Q: The target is a halobacterial output domain-containing protein from Haladaptatus, and the binder is an antibody Fv, numbered sequentially along each chain.

Target sequence: MKDHSYPPDVNIEPVFKQHYSQPPSMAVVSAMADALHQPATKIESLSNWTDPVALDSLFENTPEAISGPTVTFEYIGCRVTVSPDSLQIEPLTGDDHD

Starting design: VH: QVQLQESGPGLVAPSQSLSITCTVSGFSLTSYNVNWVRQPPGKGLEWLGMILYYGDTRYNSALKSRLSISKDNSKSQVFLKMNSLHTDDTARYYCARPNGNELAYWGQGTTLTVSS VL: DIVLTQSPASLSASVGETVTITCRASGNILGFFAWYQQKQGKSPQLLVYSGDDLADGVPSRFSGSGSGTQYSLKINSLQPEDFGSYYCQHYWSHPSTFGGGTKLEIK

In silico complex, binder last:
Amino acid sequence: MKDHSYPPDVNIEPVFKQHYSQPPSMAVVSAMADALHQPATKIESLSNWTDPVALDSLFENTPEAISGPTVTFEYIGCRVTVSPDSLQIEPLTGDDHD
Amino acid sequence: QVQLQESGPGLVAPSQSLSITCTVSGFSLTSYNVNWVRQPPGKGLEWLGMILYYGDTRYNSALKSRLSISKDNSKSQVFLKMNSLHTDDTARYYCARPNGNELAYWGQGTTLTVSS
Amino acid sequence: DIVLTQSPASLSASVGETVTITCRASGNILGFFAWYQQKQGKSPQLLVYSGDDLADGVPSRFSGSGSGTQYSLKINSLQPEDFGSYYCQHYWSHPSTFGGGTKLEIK
């Protein structure tokens, strides 16, 4: 069992963007795990940063052809932006945490 | 070596407030989250909340109105405060440090009895 | 809130037997899940994390399995030191919750 300190020493470049079809919470965790080159179950829980159940509920039954919500939150030193069918992960600078 | 140790008042009257201190060693509070968990006598574990390494807090929703978690990084101390105590708050109180997410390191716990 | 239903609540078994404890979540928790052992009068100790990874020093007779909403802890060839209480926990959403516990008694 490895001892994991925070914040993790990772560098995510360039901005990571993708479409998704799974529930947004699962998509965010999967995308962050890919960006960090770690298994999804080994990265910090999304719940420490946002409410994954609430996130999924917000996008439930939103038609793709209609303007839907956009949600932005911080996750593992990154800014995550979720739209009805896509997400974006970009690294924060040191000042963004303040 | 990672260690956590809780200290608290032991016995408190109903309606009063509780303050428990978790003193840690072998790691920095600027690099690790700390969780609070309690266990009433003869019952299971209840997650109370956590303080994240960057200072934000998360709370058990049923207890949020009565809980406050804070820390002093330079003293290696995490504080649990609970207001408006009642006898149902009688429990053993633990602080625990995750390794990532799972609670890999636990203090010995401190017993709080709420009794008139 | 995600509820963990742990079963059985209590269990008696003989040394050398194999037992399984289960934990069912009311929603998908994606393997953000752990098992703990608590011996009487002691703090909980981590056994299994991330669904199936053994914590340091845990004997290989313990194993975790499961995914989604269904998780199990298996103890092969029970030893006298395995008696005590066992708890599952998820850390997918807030609040994090524990199962109700399983008290394991060795005959």

How does this design sit on the target?

A: Every structure and every change in binding described here is predicted, not measured. The heavy chain meets the target's N-terminal stretch, where heavy R97 forms a salt bridge with target D3, and also reaches the target's I43 to S45 loop and helical residues N48 and W49. The light chain covers target M26, V29, P52 and the loop around T41, with light D53 pairing with target K42.

Q: Say we put light F32Y into the binder. Gain, loss, or no real change in binding?

A: No real change is predicted. In CDR-L1, the phenylalanine rests against target V29, A40, T41 and S45. Tyrosine loses the V29 contact but adds hydrogen bonds to the target backbone at A40 and I43. Those bonds may only repay the cost of taking its hydroxyl out of water. The starting design remains the parent sequence, the one on which new replacements are made.

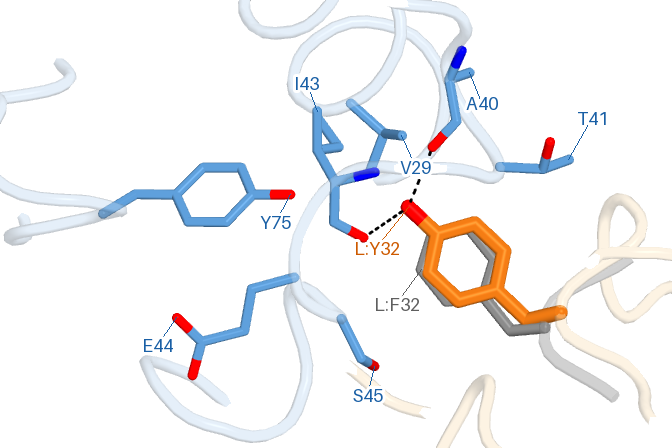
Light F32Y near target V29, A40, T41 and I43, with the old side chain gray, the new one orange and target residues blue. Throughout, dashed lines are the polar contacts of just the one model drawn; the text goes by what most predictions agree on, which may be fewer bonds.

Q: Do heavy S31D, heavy Y54R and light H94P together make a better or a worse binder?

A: A worse binder, by prediction, so the parent sequence stays. Originally, heavy S31 bonds backbone to backbone with target Y6, heavy Y54 lies against target W49, and light H94 hydrogen-bonds to the backbone of target S47. The new design cannot be placed reliably. Proline cannot donate a hydrogen bond and may distort CDR-L3, but its effect is not isolated here.

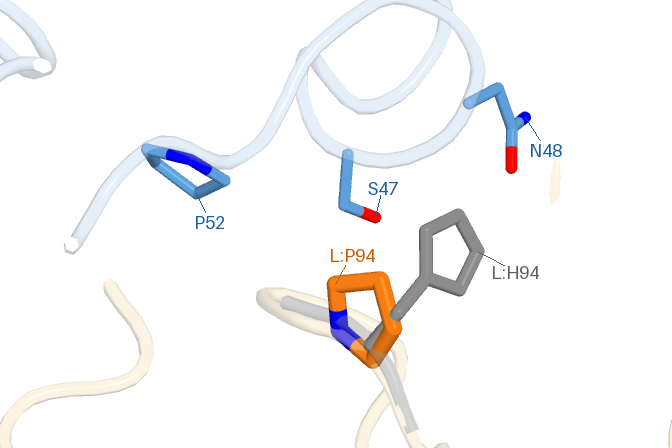
Light H94P beside target S47, N48 and P52.

Q: Classify the heavy N101H design as affinity-enhancing, affinity-reducing, or neutral.

A: Strongly affinity-reducing in the prediction, and it is dropped. This CDR-H3 asparagine hydrogen-bonds to the backbone of target I43 and S45 while nestling against E44 and S45. Histidine yields no trustworthy bound structure. Plausibly, its bulkier ring cannot reproduce the small amide's fit to the loop.

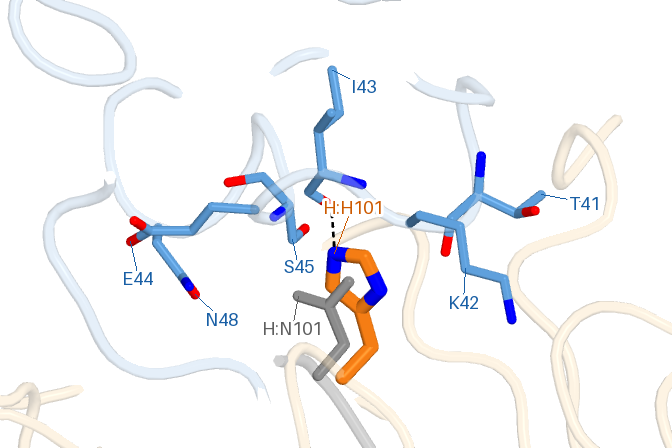
Heavy N101H with target I43, E44 and S45.

Q: Explain how heavy G100L changes binding.

A: It boosts predicted binding. Glycine, also in CDR-H3, offers only a backbone hydrogen bond to target Y6. Leucine keeps that bond and fits against target H4, Y6, K42, I43 and E44, apparently filling space between the N-terminal stretch and the loop. Elsewhere, light S50 gains packing against target T41, and light W92 against target M26. This design becomes the parent sequence.

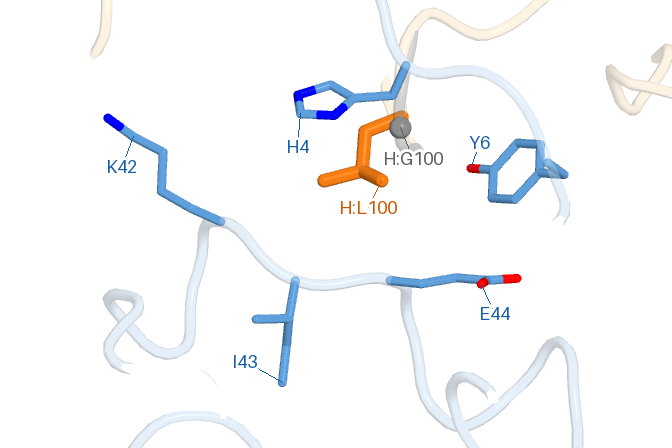
Heavy G100L among target H4, Y6, K42, I43 and E44.

Q: Could heavy S31T, heavy R97K and light F32N cost the binder some of its grip?

A: Yes, the modelled grip loosens greatly, and none is kept. Heavy T31 only grazes target S5 and Y6, without serine's bonding to Y6. Heavy K97 loses the salt bridge to target D3, and light N32 gives up the aromatic packing on target V29, A40, T41 and S45. Heavy Y32 and N99 also lose some N-terminal contacts. No single replacement can be assigned the blame.

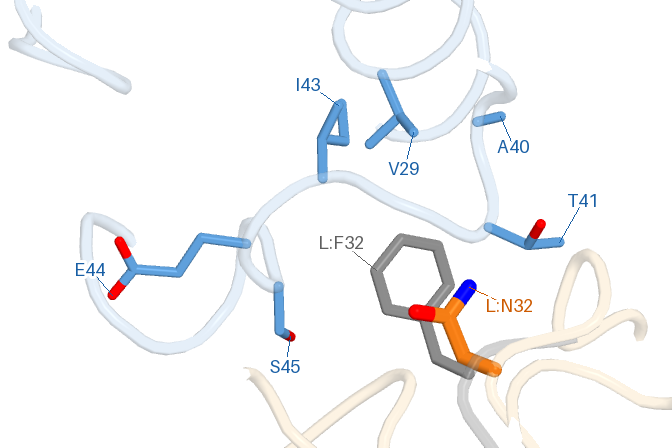
Light F32N near target V29, A40, T41 and S45.

Q: Say light H94K goes in. Gain, loss, or no real change?

A: A predicted gain. Histidine touches target S47 and bonds to its backbone, whereas lysine hydrogen-bonds to target S47 and N48. Its long, flexible side chain probably reaches these polar partners more easily. Although light W92 loses its contact with target M26, light K94 joins heavy L100 in the parent sequence.

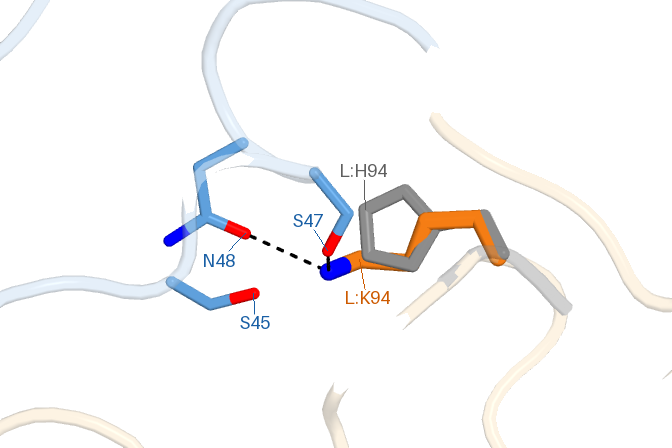
Light H94K beside target S45, S47 and N48.

Q: On this parent sequence, does light F32Y make a better or a worse binder?

A: Neither; predicted binding stays comparable, and phenylalanine remains. Here tyrosine preserves all the ring's packing, including target V29, and again bonds to the backbone of target A40 and I43. Extra hydrogen bonds need not bring a net benefit.

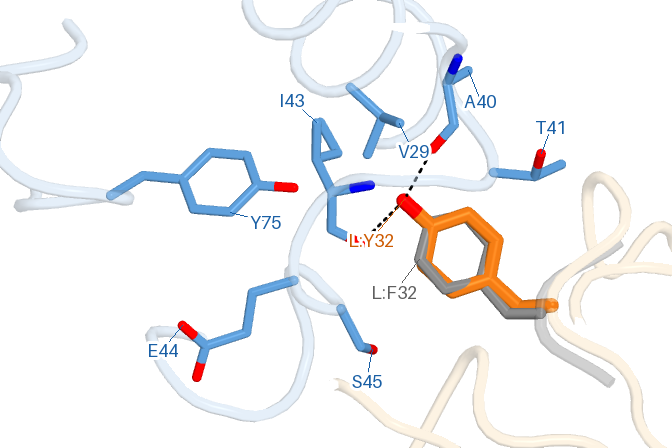
Light F32Y with target V29, A40, I43 and S45.

Q: Is light N28I affinity-enhancing, affinity-reducing, or neutral?

A: Neutral, as computed, so it is not adopted. Both side chains lean on target M26 from CDR-L1. Isoleucine seems a natural partner for methionine, but it reaches nothing new.

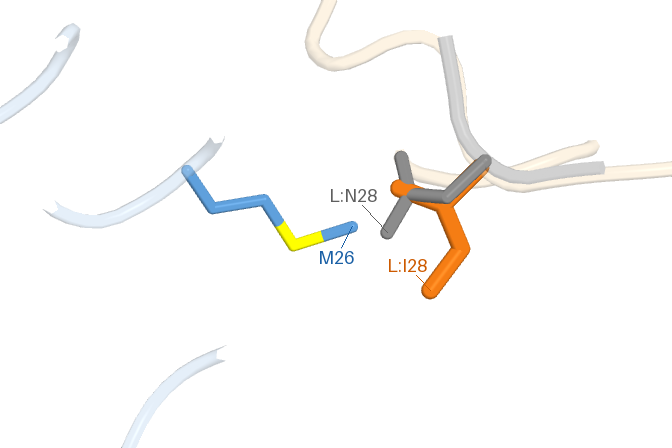
Light N28I next to target M26.

Q: Briefly, how do heavy S31D, heavy L100G and light K94H change binding?

A: They erode predicted binding severely, and the parent sequence stands. Heavy G100 merely brushes target D3, losing leucine's packing and the bond to target Y6. Light H94 holds target S47 but not N48, and heavy D31 trades its bond with target Y6 for contact with K2. Light L46 also leaves target M1. Undoing both earlier gains is the likely cause.

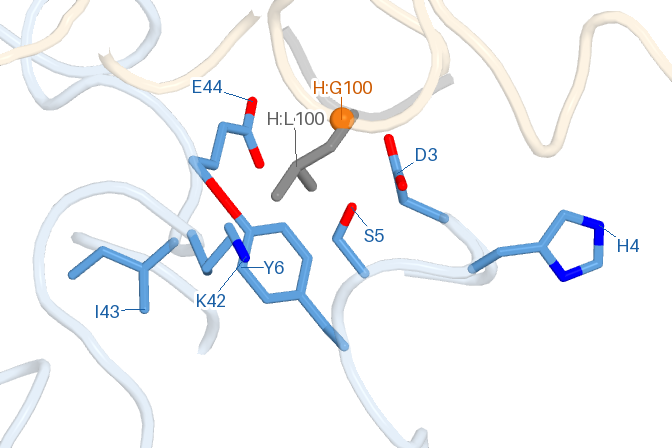
Heavy L100G with target D3, H4, Y6, I43 and E44.

Q: Could heavy N33S, heavy P98T and light Y91H weaken the binder's grip?

A: No, the grip is expected to stay as before. Neither heavy position has much contact with the target, before or after. Light position 91 bonds to target S45 through its backbone, which histidine also supplies. Light W92 regains target M26 while light F32 loses target T41. None is carried forward.

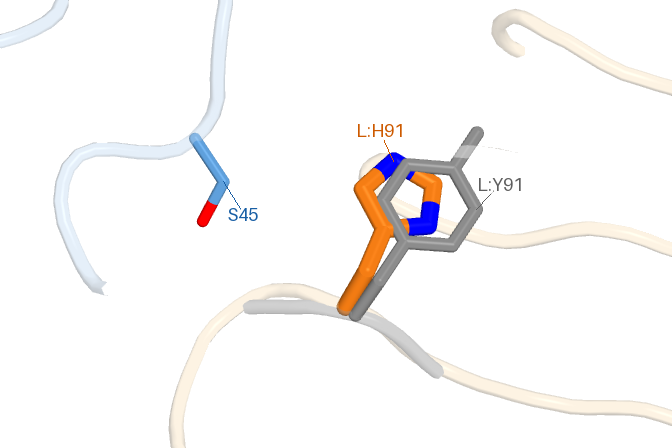
Light Y91H beside target S45.

Q: Suppose heavy S31D goes in alone. Gain, loss, or no real change?

A: No real change in predicted binding, so serine stays. The backbone bond from this CDR-H1 position moves from target Y6 to H4. Heavy Y32 loses target S5, and heavy N99 loses its bonds to target K2 and H4. The N-terminal stretch seems able to rearrange at little cost.

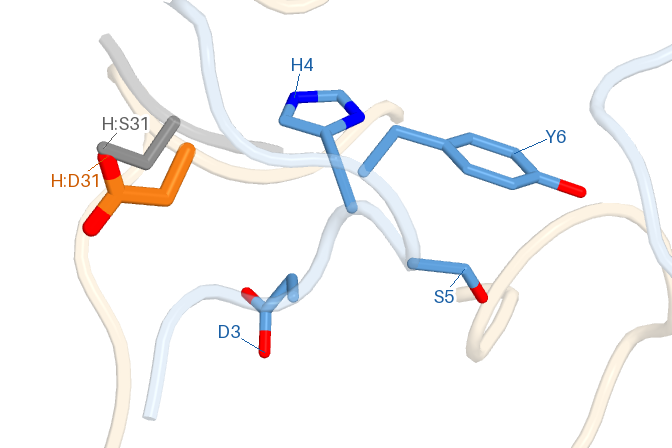
Heavy S31D near target D3, H4, S5 and Y6.

Q: Would light S93L turn this into a better or a worse binder?

A: Neither; it is predicted to be comparable and is left out. The CDR-L3 serine skims target S47 and P52, while leucine settles against target P52 and V53. The contacts do not explain why that added hydrophobic packing brings no benefit.

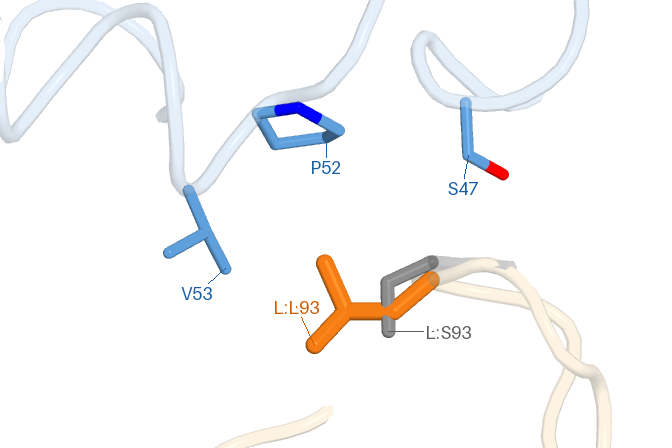
Light S93L with target S47, P52 and V53.

Q: Classify heavy L100G alone: affinity-enhancing, affinity-reducing, or neutral?

A: Affinity-reducing, as modelled. Glycine retains the backbone bond to target Y6 but loses the packing against target H4, Y6, K42, I43 and E44. This points to the leucine side chain as the useful part, and the parent sequence keeps it.

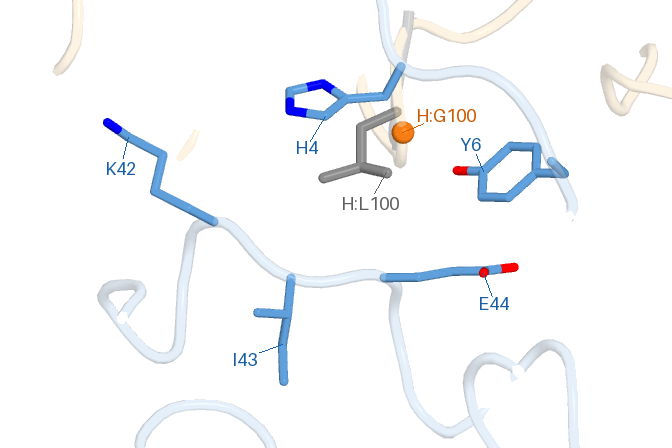
Heavy L100G among target H4, Y6, K42, I43 and E44.

Q: What does heavy S31A do to binding?

A: It leaves predicted binding as is. Serine's backbone bond to target Y6 disappears and alanine finds no lasting partner, which suggests that the bond contributes little. The parent sequence is unchanged.

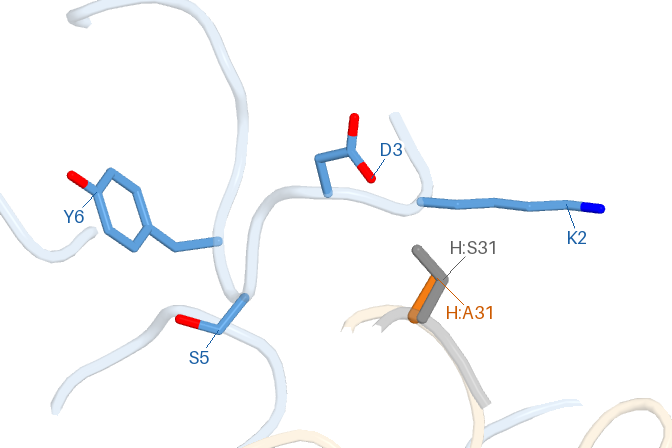
Heavy S31A near target K2, D3, S5 and Y6.

Q: Could heavy S31D, heavy Y54R and light L30M cost the binder some grip?

A: No, the predicted grip tightens, and all three enter the parent sequence. In CDR-H2, heavy R54 lies against target W49 as tyrosine does, though without tyrosine's bond to the target N48 backbone. In CDR-L1, light M30 keeps leucine's contact with target M26, which light W92 now touches too. Heavy D31 disengages from the target, and heavy Y32 loses target D3 and S5.

Arginine may form a cation-pi interaction with the tryptophan, and flexible methionine may fit more snugly, but neither is tested alone. Both heavy replacements also appear in the unfavorable design containing light H94P, which casts suspicion on the proline, although the parent sequences differ.

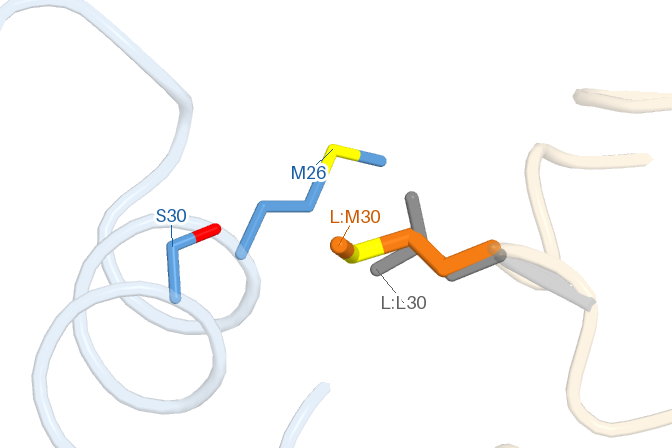
Light L30M beside target M26 and S30.

Q: Say we introduce light S50A. Gain, loss, or no real change?

A: No real change is expected, and serine is retained. In CDR-L2, it touches target T41 and hydrogen-bonds to its backbone. Alanine gives up the bond but contacts both target T41 and K42, perhaps an even trade.

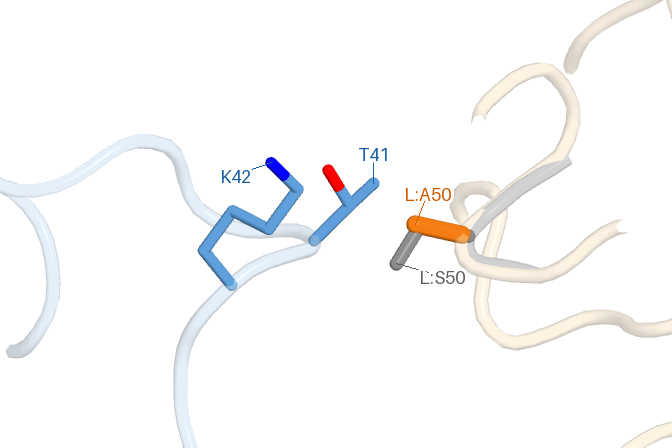
Light S50A with target T41 and K42.

Q: Do heavy M50N, heavy R58S and light K94L give a better or a worse binder?

A: A worse binder in the prediction, so they are set aside. Heavy S58 loses arginine's bonds to the backbone of target S47 and N48. Light L94 still touches target S47 but cannot make lysine's hydrogen bonds. Heavy N50 loses a faint contact with target N48, and light W92 slips off target P52. Stripping polar partners from this patch probably explains the result, though the individual shares are unknown.

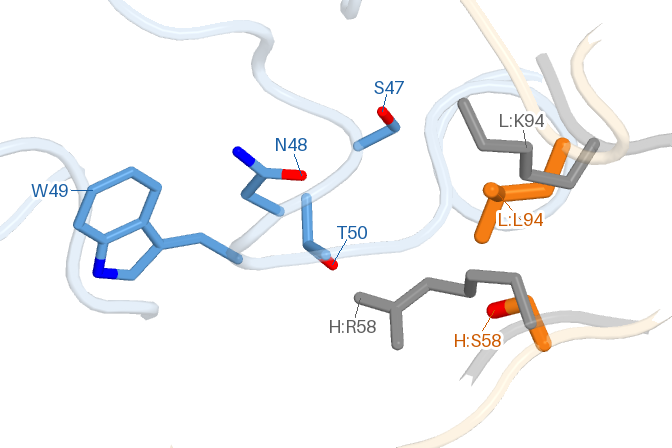
Light K94L and heavy R58S around target S47, N48, W49 and T50.

Q: Which design comes out best overall?

A: The one carrying heavy S31D, Y54R and G100L with light L30M and H94K. It is predicted to bind far better than the start, and its interface is modelled with confidence.

Final design: VH: QVQLQESGPGLVAPSQSLSITCTVSGFSLTDYNVNWVRQPPGKGLEWLGMILYRGDTRYNSALKSRLSISKDNSKSQVFLKMNSLHTDDTARYYCARPNLNELAYWGQGTTLTVSS VL: DIVLTQSPASLSASVGETVTITCRASGNIMGFFAWYQQKQGKSPQLLVYSGDDLADGVPSRFSGSGSGTQYSLKINSLQPEDFGSYYCQHYWSKPSTFGGGTKLEIK

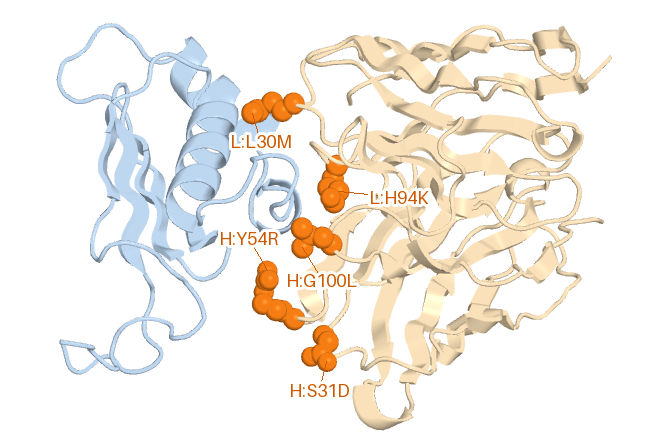
The whole final complex, with the target pale blue, the binder pale orange and side chains that differ from the start as orange spheres.

Q: What does this target want from a binder?

A: The predictions favor a hold on the target's A40 to S45 loop and the nearby helices; its N-terminal stretch is absent from the final contacts. At the loop, they favor leucine over glycine at heavy 100, against target I43 and E44, a compact amide at heavy 101 to bond with the backbone, and an aromatic ring at light 32. At target S47 and N48, they favor long hydrogen-bond donors: light K94 and probably heavy R58.

Light W92 across the helices and light D53 opposite target K42 persist, though neither is varied. Heavy R54 on target W49 and light M30 on target M26 are favored only as a set with heavy D31.

The predictions argue against glycine at heavy 100 and histidine at heavy 101. Less directly, from combined replacements, they argue against asparagine at light 32, proline or leucine at light 94, and serine at heavy 58. Added hydrophobicity at light 28 or 93, or an extra hydroxyl at light 32, brings no clear predicted gain.